The surface this binder covered lay toward the C-terminal end of its target, where short stretches of helix met loops and a long, highly charged tail. The target was the epsilon subunit of DNA polymerase III from Sulfuricurvum sp., or possibly one domain of it. The binder was an 81-residue miniprotein built from strands and loops.

Here is the target: MQVNEINPHITELTGIKASDTKDAPALKEVLIKFKLFLGDAIFVAHDVKFDYSFISKSLQKIGFAPLLNRSLCSLALAERTITSYRYALSYLNDTLHLNPNPRHHRAMSDVVTTYGLFLLSLKNIPNEVKTVEDLIKFSKEAPRHKRPKFDPLLELKEEEKD

And here is the starting binder: QKYDPKAKRNFSVTLSDGKLYELAPLKMQTDLNGERWIVQFEKYEVTKKGRKKVREGLAYVDKDGNVRLRVRKKEEEVEVQ

The structures were all computed, so take every effect on binding as a prediction, not a measurement. Residues I name from 81 upward belong to the target, and lower numbers to the binder. A script chose the mutations, and each design was compared with the best so far, which I'll call the baseline.

We began with K27E and R55M, and as a result predicted affinity decreased. The binder's Lys27 had rested against the target's Thr83, while Arg55 lay against Leu154 and hydrogen-bonded to its backbone. Methionine cannot donate such a bond, and both mutations removed positive charge. The new complex could not be placed reliably, however, so those were only possible explanations.

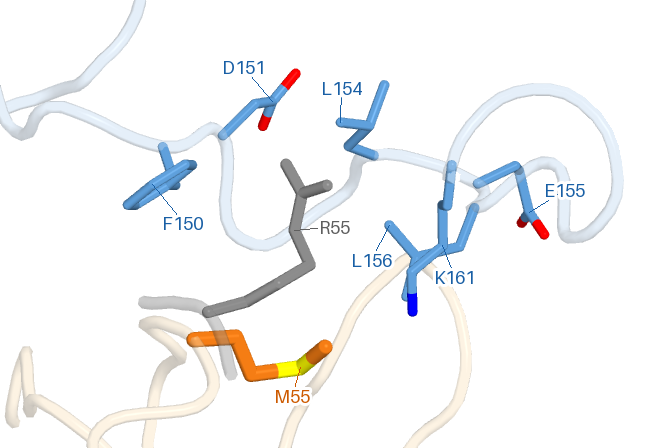
R55M beside the target's Leu154, Glu155 and Leu156, with the old side chain in gray, the new one in orange and target residues in blue. Dashes in these pictures mark polar contacts in a single prediction; the text counts only contacts that most of the models share.

Swapping in Q29R and Q40P left a much weaker predicted binder. Gln29 had only brushed the target near Thr83, but Gln40, in the third strand, had hydrogen-bonded to the Thr83 backbone. Proline cannot supply that bond and tends to disrupt strands. That made it a plausible culprit, though the modelled arrangement was too uncertain to confirm this.

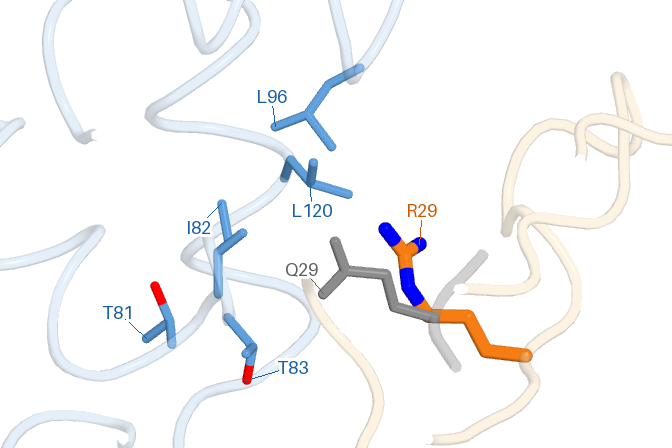
Q29R near the target's Thr81, Ile82 and Thr83, with the variant laid onto the earlier design's pose.

The L32W, K43N form gripped the target far less tightly in the prediction. Leu32, on a binder loop, had nestled against the target's helical Leu119 and Leu120, and Lys43 had formed a salt bridge with Glu155. Tryptophan may have been too bulky, and asparagine lacked lysine's reach and charge. Again, no trustworthy complex emerged.

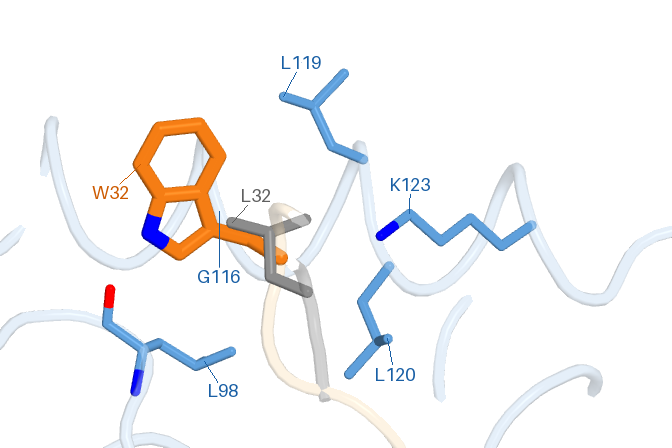
L32W beside the target's Gly116, Leu119, Leu120 and Lys123.

The Q40Y, E45R variant was predicted to bind better. Tyr40 gave up glutamine's hydrogen bond but spread across the target's Thr83, Ser84, Pro148 and Pro152, and aromatic rings generally sit well against prolines. Farther along the strand, Glu45 had found no lasting partner, whereas Arg45 formed a salt bridge with the target's terminal Asp162. Either could have helped, and both entered the baseline.

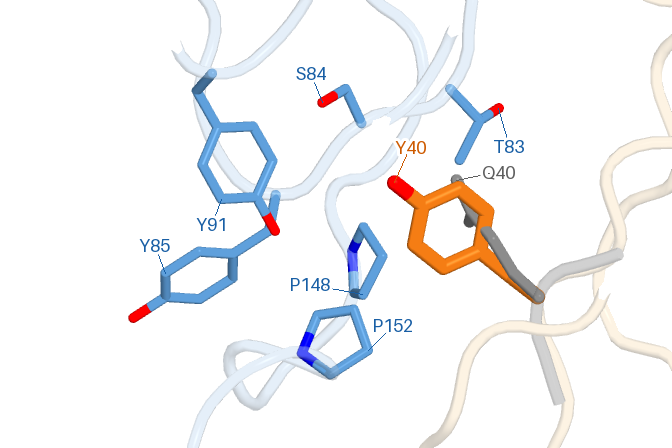
Q40Y among the target's Thr83, Ser84, Pro148 and Pro152.

Applied to that baseline, V54H and L58T were predicted to be highly detrimental. Val54 had leaned on the target's Glu160, a contact histidine did not keep. Leu58, in the fifth strand, had lain against Thr95 and Pro152, but the shorter, more polar threonine only grazed Phe150 and Pro152. The binder shifted, and Tyr40 lost Pro152 too, suggesting that this nonpolar packing helped seat it.

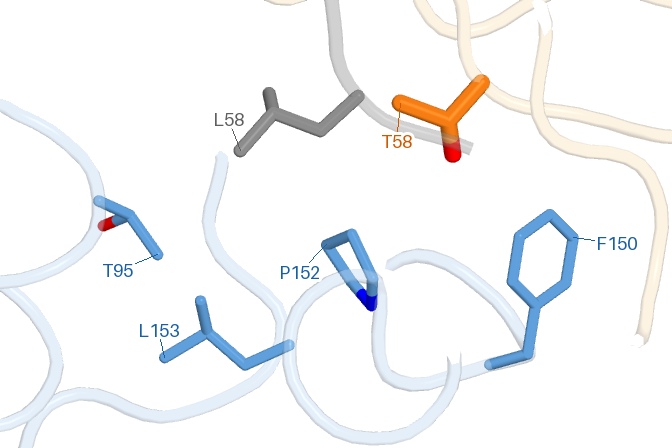
L58T near the target's Thr95, Phe150, Pro152 and Leu153.

When we put Q29R and R45Q into the binder, computed affinity fell. In this baseline, Gln29 hydrogen-bonded to the backbone of the target's Thr83. The longer arginine bonded to the Thr81 backbone instead and lay against Ile82 and Leu120. Neutral Gln45 lost the Asp162 salt bridge, and Tyr40 slipped off Thr83. Arginine's new contacts apparently did not cover those losses.

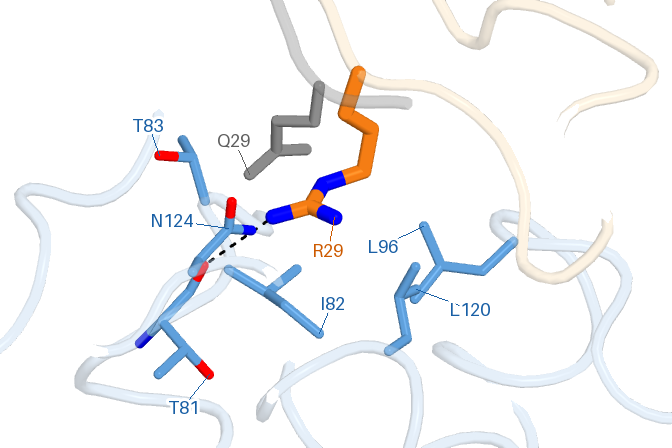
Q29R among the target's Thr81, Ile82, Thr83 and Leu120.

With R36Q and K43R, predicted affinity increased. Gln36 hydrogen-bonded to the target's His97 just as arginine had, so that bond needed no positive charge. Lys43 had by now been only skimming Glu160, whereas Arg43 settled against Leu156, as did the binder's Tyr21 and Val54. This gathering around an exposed leucine may have explained the gain, and both mutations were carried forward.

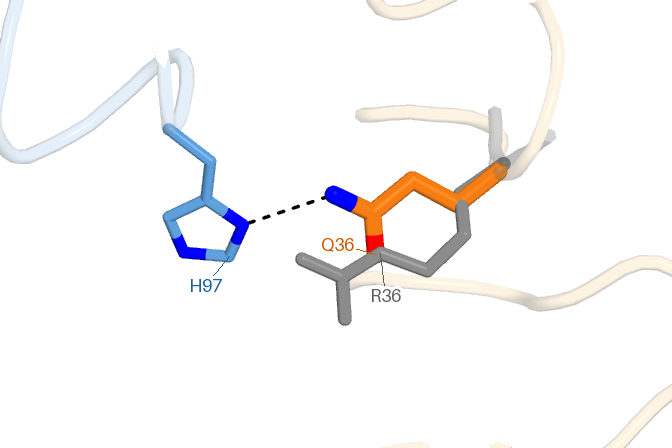
R36Q beside the target's His97.

Swap in R43Y and R70H, and the binder ended up far weaker in the model. Tyr43 hardly reached the target's Leu156, and Tyr21 lost it too. In the sixth strand, Arg70 had lain against Leu153 while forming a salt bridge with Asp94. Histidine, shorter and mostly uncharged, kept only the leucine contact. Both rings seemed poor substitutes for a long, flexible, charged side chain.

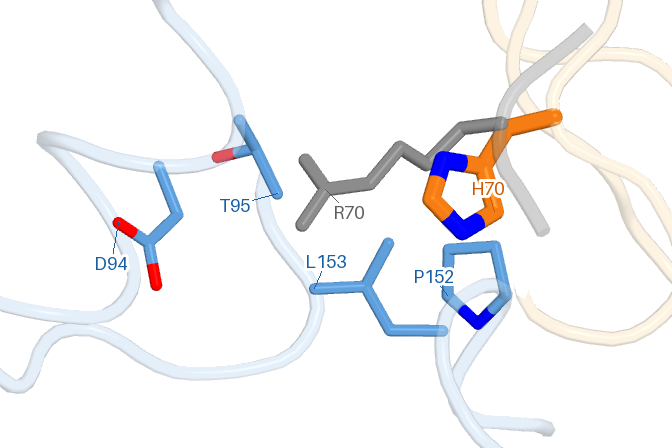
R70H near the target's Asp94 and Leu153.

The L32A, R70K form was expected to grip much less tightly. Leu32 had covered the target's Gly116, Leu119 and Leu120, with a backbone hydrogen bond to Lys123, and alanine retained only Leu120. Lys70 preserved arginine's contacts with Asp94 and Leu153. The contacts therefore pointed toward the shrunken loop residue, although Tyr21 and Arg43 also came away from Leu156.

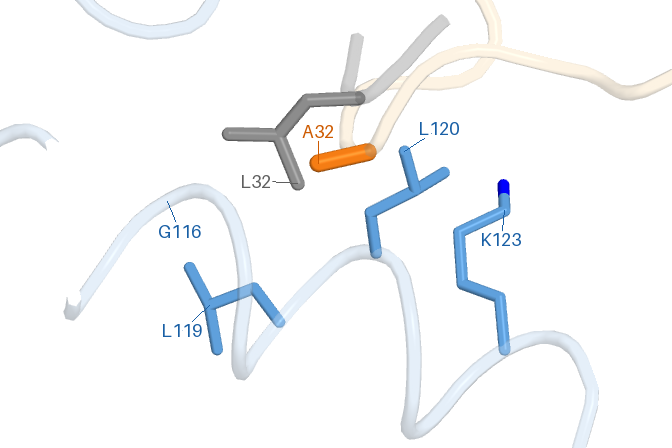
L32A facing the target's Gly116, Leu119, Leu120 and Lys123.

The D31E, R43H variant bound far worse in the prediction. Asp31 had made a backbone hydrogen bond to the target's Lys123. Glutamate, just one carbon longer, lost it, and neighbouring Leu32 left Gly116 and Leu119. Meanwhile, His43 failed to hold Leu156. Even a mutation that conserved charge may have disturbed the loop, but two separate regions suffered together.

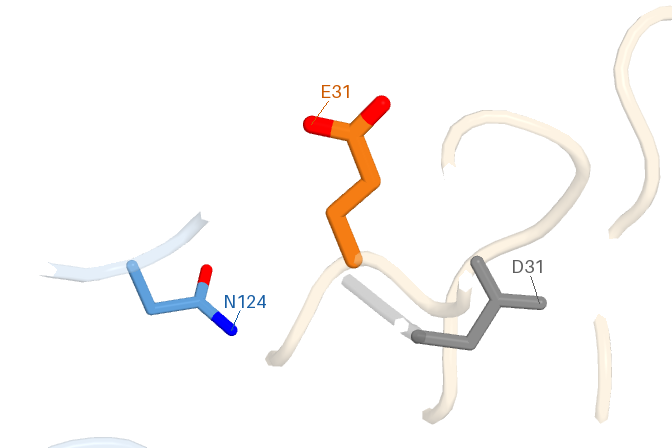
D31E near the target's Asn124, with the old binder laid onto the new pose.

In this binder, R70K together with V71T was predicted to be beneficial. Lys70 again maintained the Asp94 salt bridge and the Leu153 contact. Val71 had scarcely met the target, whereas threonine, similar in shape but carrying a hydroxyl, hydrogen-bonded to Glu155. Tyr40 also gained a bond to the Thr83 backbone, and Arg55 one to Glu160, although Glu56 lost its backbone partners.

The hydroxyl was an appealing explanation, but it was never tested alone. This pair joined the baseline, which also suggested that alanine had been the trouble in the earlier design carrying Lys70.

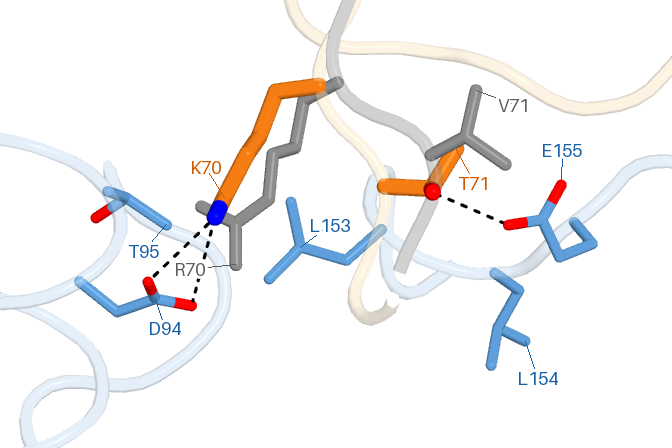
R70K and V71T beside the target's Asp94, Leu153 and Glu155.

Putting in L32P and R43M made modelled affinity fall sharply. Pro32 kept the backbone bond to the target's Lys123 but traded Leu119 and Leu120 for Leu98. Met43, though hydrophobic, made only glancing contact with Leu156, and Val54 lost that leucine as well. Being nonpolar was apparently not enough at either position, and shape probably mattered too.

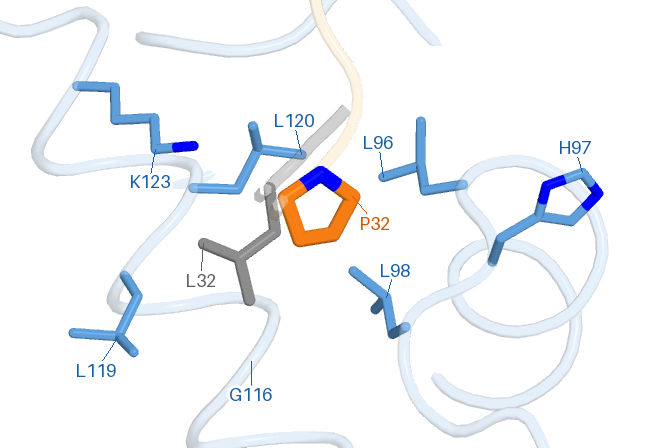
L32P among the target's Leu98, Leu119, Leu120 and Lys123.

As a result of L58E and R68K, predicted affinity decreased steeply. Leu58 had been tucked against the target's Thr95, Pro152 and Leu153, while Arg68 had no persistent partner. Burying a carboxylate in that largely nonpolar spot would be costly, so I suspected the glutamate, but the model offered no dependable structure to check.

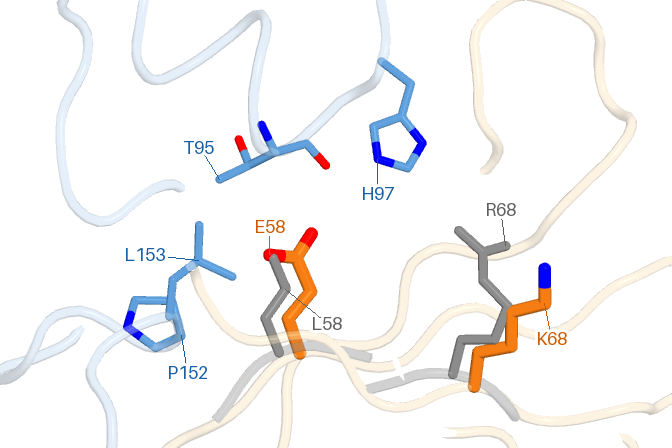
L58E and R68K with the target's Thr95, His97, Pro152 and Leu153.

Swapping in Q36T and K52E gave a weaker predicted binder. Threonine, shorter than glutamine, lost the hydrogen bond to the target's His97. Lys52, in the fourth strand, had bonded to the Glu159 backbone, and glutamate lost that link while bringing negative charge toward an acidic stretch. Arg45 and Arg55 also shed contacts with the tail.

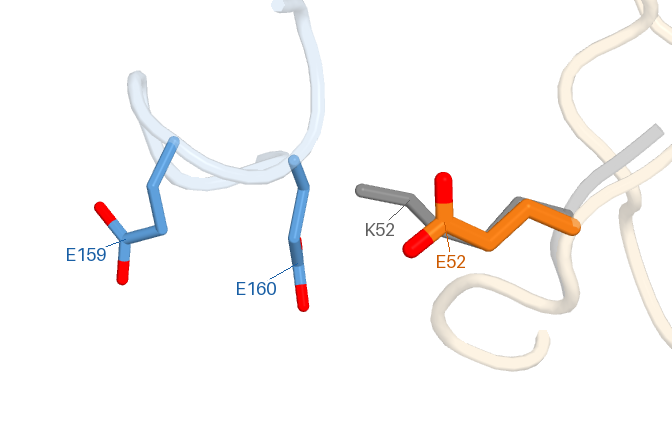
K52E near the target's Glu159 and Glu160.

The L32P, R55E form held the target far less tightly in the model. Proline once more abandoned Leu119 and Leu120 for Leu98. Arg55 had stretched along the target's Leu154, Leu156, Lys157 and Glu160, forming a salt bridge with the last, and glutamate retained only Leu156. Reversing the charge removed an unfavorable pairing with Lys157, but any benefit was apparently outweighed.

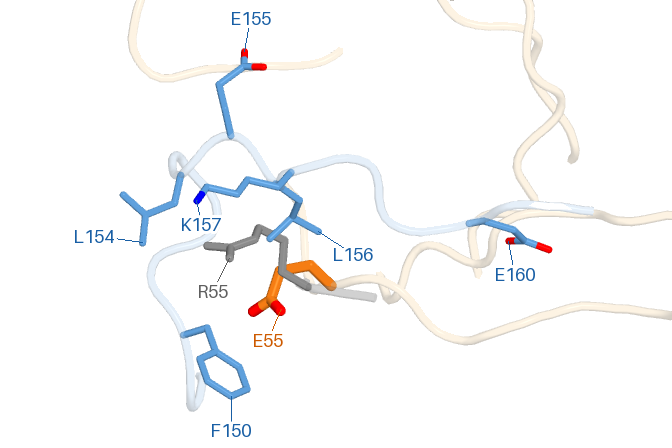
R55E beside the target's Leu154, Leu156, Lys157 and Glu160.

The I38V, R43K variant was computed to bind worse. Val38 still touched the target's Leu96, as isoleucine had, though with one carbon fewer. Lys43 kept the charge but only brushed Leu156, and the binder's Tyr21 and Lys19 lost Leu156 and Lys161, respectively. Arginine's broad, flat tip may have offered a packing surface that lysine could not.

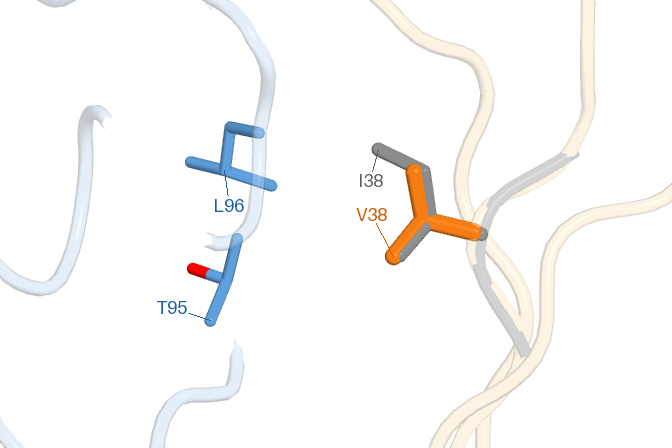
I38V beside the target's Thr95 and Leu96.

Applied to the same baseline, L32M and E56F were predicted to be detrimental. Met32 kept the Lys123 bond but lay against the target's Gly116 instead of the two leucines. Phe56 rested on Pro148 and Pro152, which glutamate had merely skirted, while Lys19 and Tyr21 lost their holds on the tail. Extra aromatic contact did not guarantee a better design.

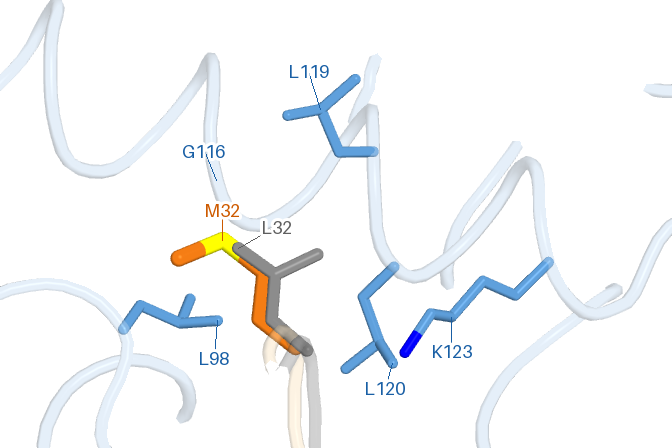
L32M near the target's Gly116, Leu119, Leu120 and Lys123.

When we introduced Y21D and R45M, predicted affinity fell a long way. Tyr21, in the second strand, had covered the target's Leu156, which the small, charged aspartate hardly touched. Arg45 had contacted Asp162 and hydrogen-bonded to the Lys161 backbone, whereas methionine turned to Leu156. The whole binder shifted, and methionine apparently could not make up for the lost ring and polar anchor.

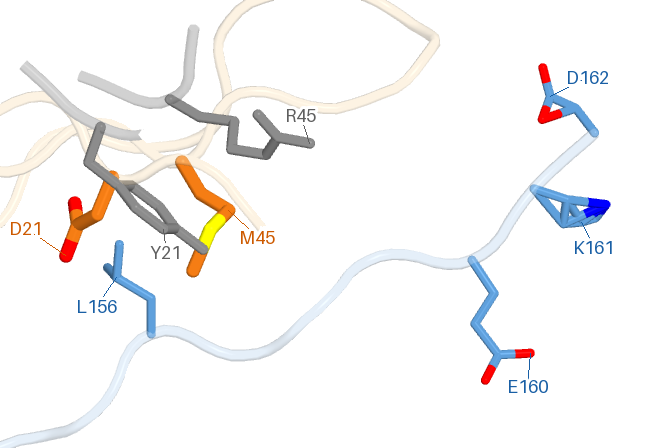
R45M and Y21D with the target's Leu156, Glu160, Lys161 and Asp162.

The best design overall was therefore the one completed by R70K and V71T, which also carried Q40Y, E45R, R36Q and K43R. It was predicted to bind far better than the starting design, and its interface was modelled with confidence.

Here is its sequence: QKYDPKAKRNFSVTLSDGKLYELAPLKMQTDLNGEQWIVYFERYRVTKKGRKKVREGLAYVDKDGNVRLKTRKKEEEVEVQ

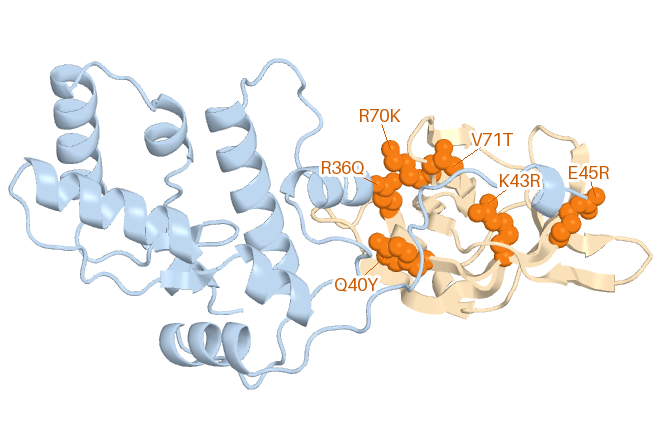
The final complex, with the target in pale blue, the binder in pale orange and side chains that differ from the start as orange spheres.

So what did this target want? Mutations always came in pairs, so any single preference remained an inference. Still, the predictions favored well-fitted nonpolar contacts: binder Leu32 against the target's Leu119 and Leu120, Ile38 against Leu96, and Leu58 against Thr95, Pro152 and Leu153. They favored tyrosine at 40, spanning Thr83 and the prolines, and Tyr21, Arg43 and Val54 around Leu156.

Around that packing, they favored specific polar partners: Gln29 for the Thr83 backbone, Asp31 with its backbone bond to Lys123, and a side chain at 36 long enough to hydrogen-bond to His97. They also favored lysine or arginine at 70 for Asp94, a hydroxyl at 71 for Glu155, and long, positive side chains at 45, 52 and 55 along the tail's acidic end.

The predictions argued against replacing Leu32 with any of the smaller, larger or more flexible residues tried, against polar residues at 58, and against proline in the strand at 40. They also disfavored giving up arginine at 43, even for lysine, and placing negative charge at 21, 52 or 55, where the binder met the target's tail.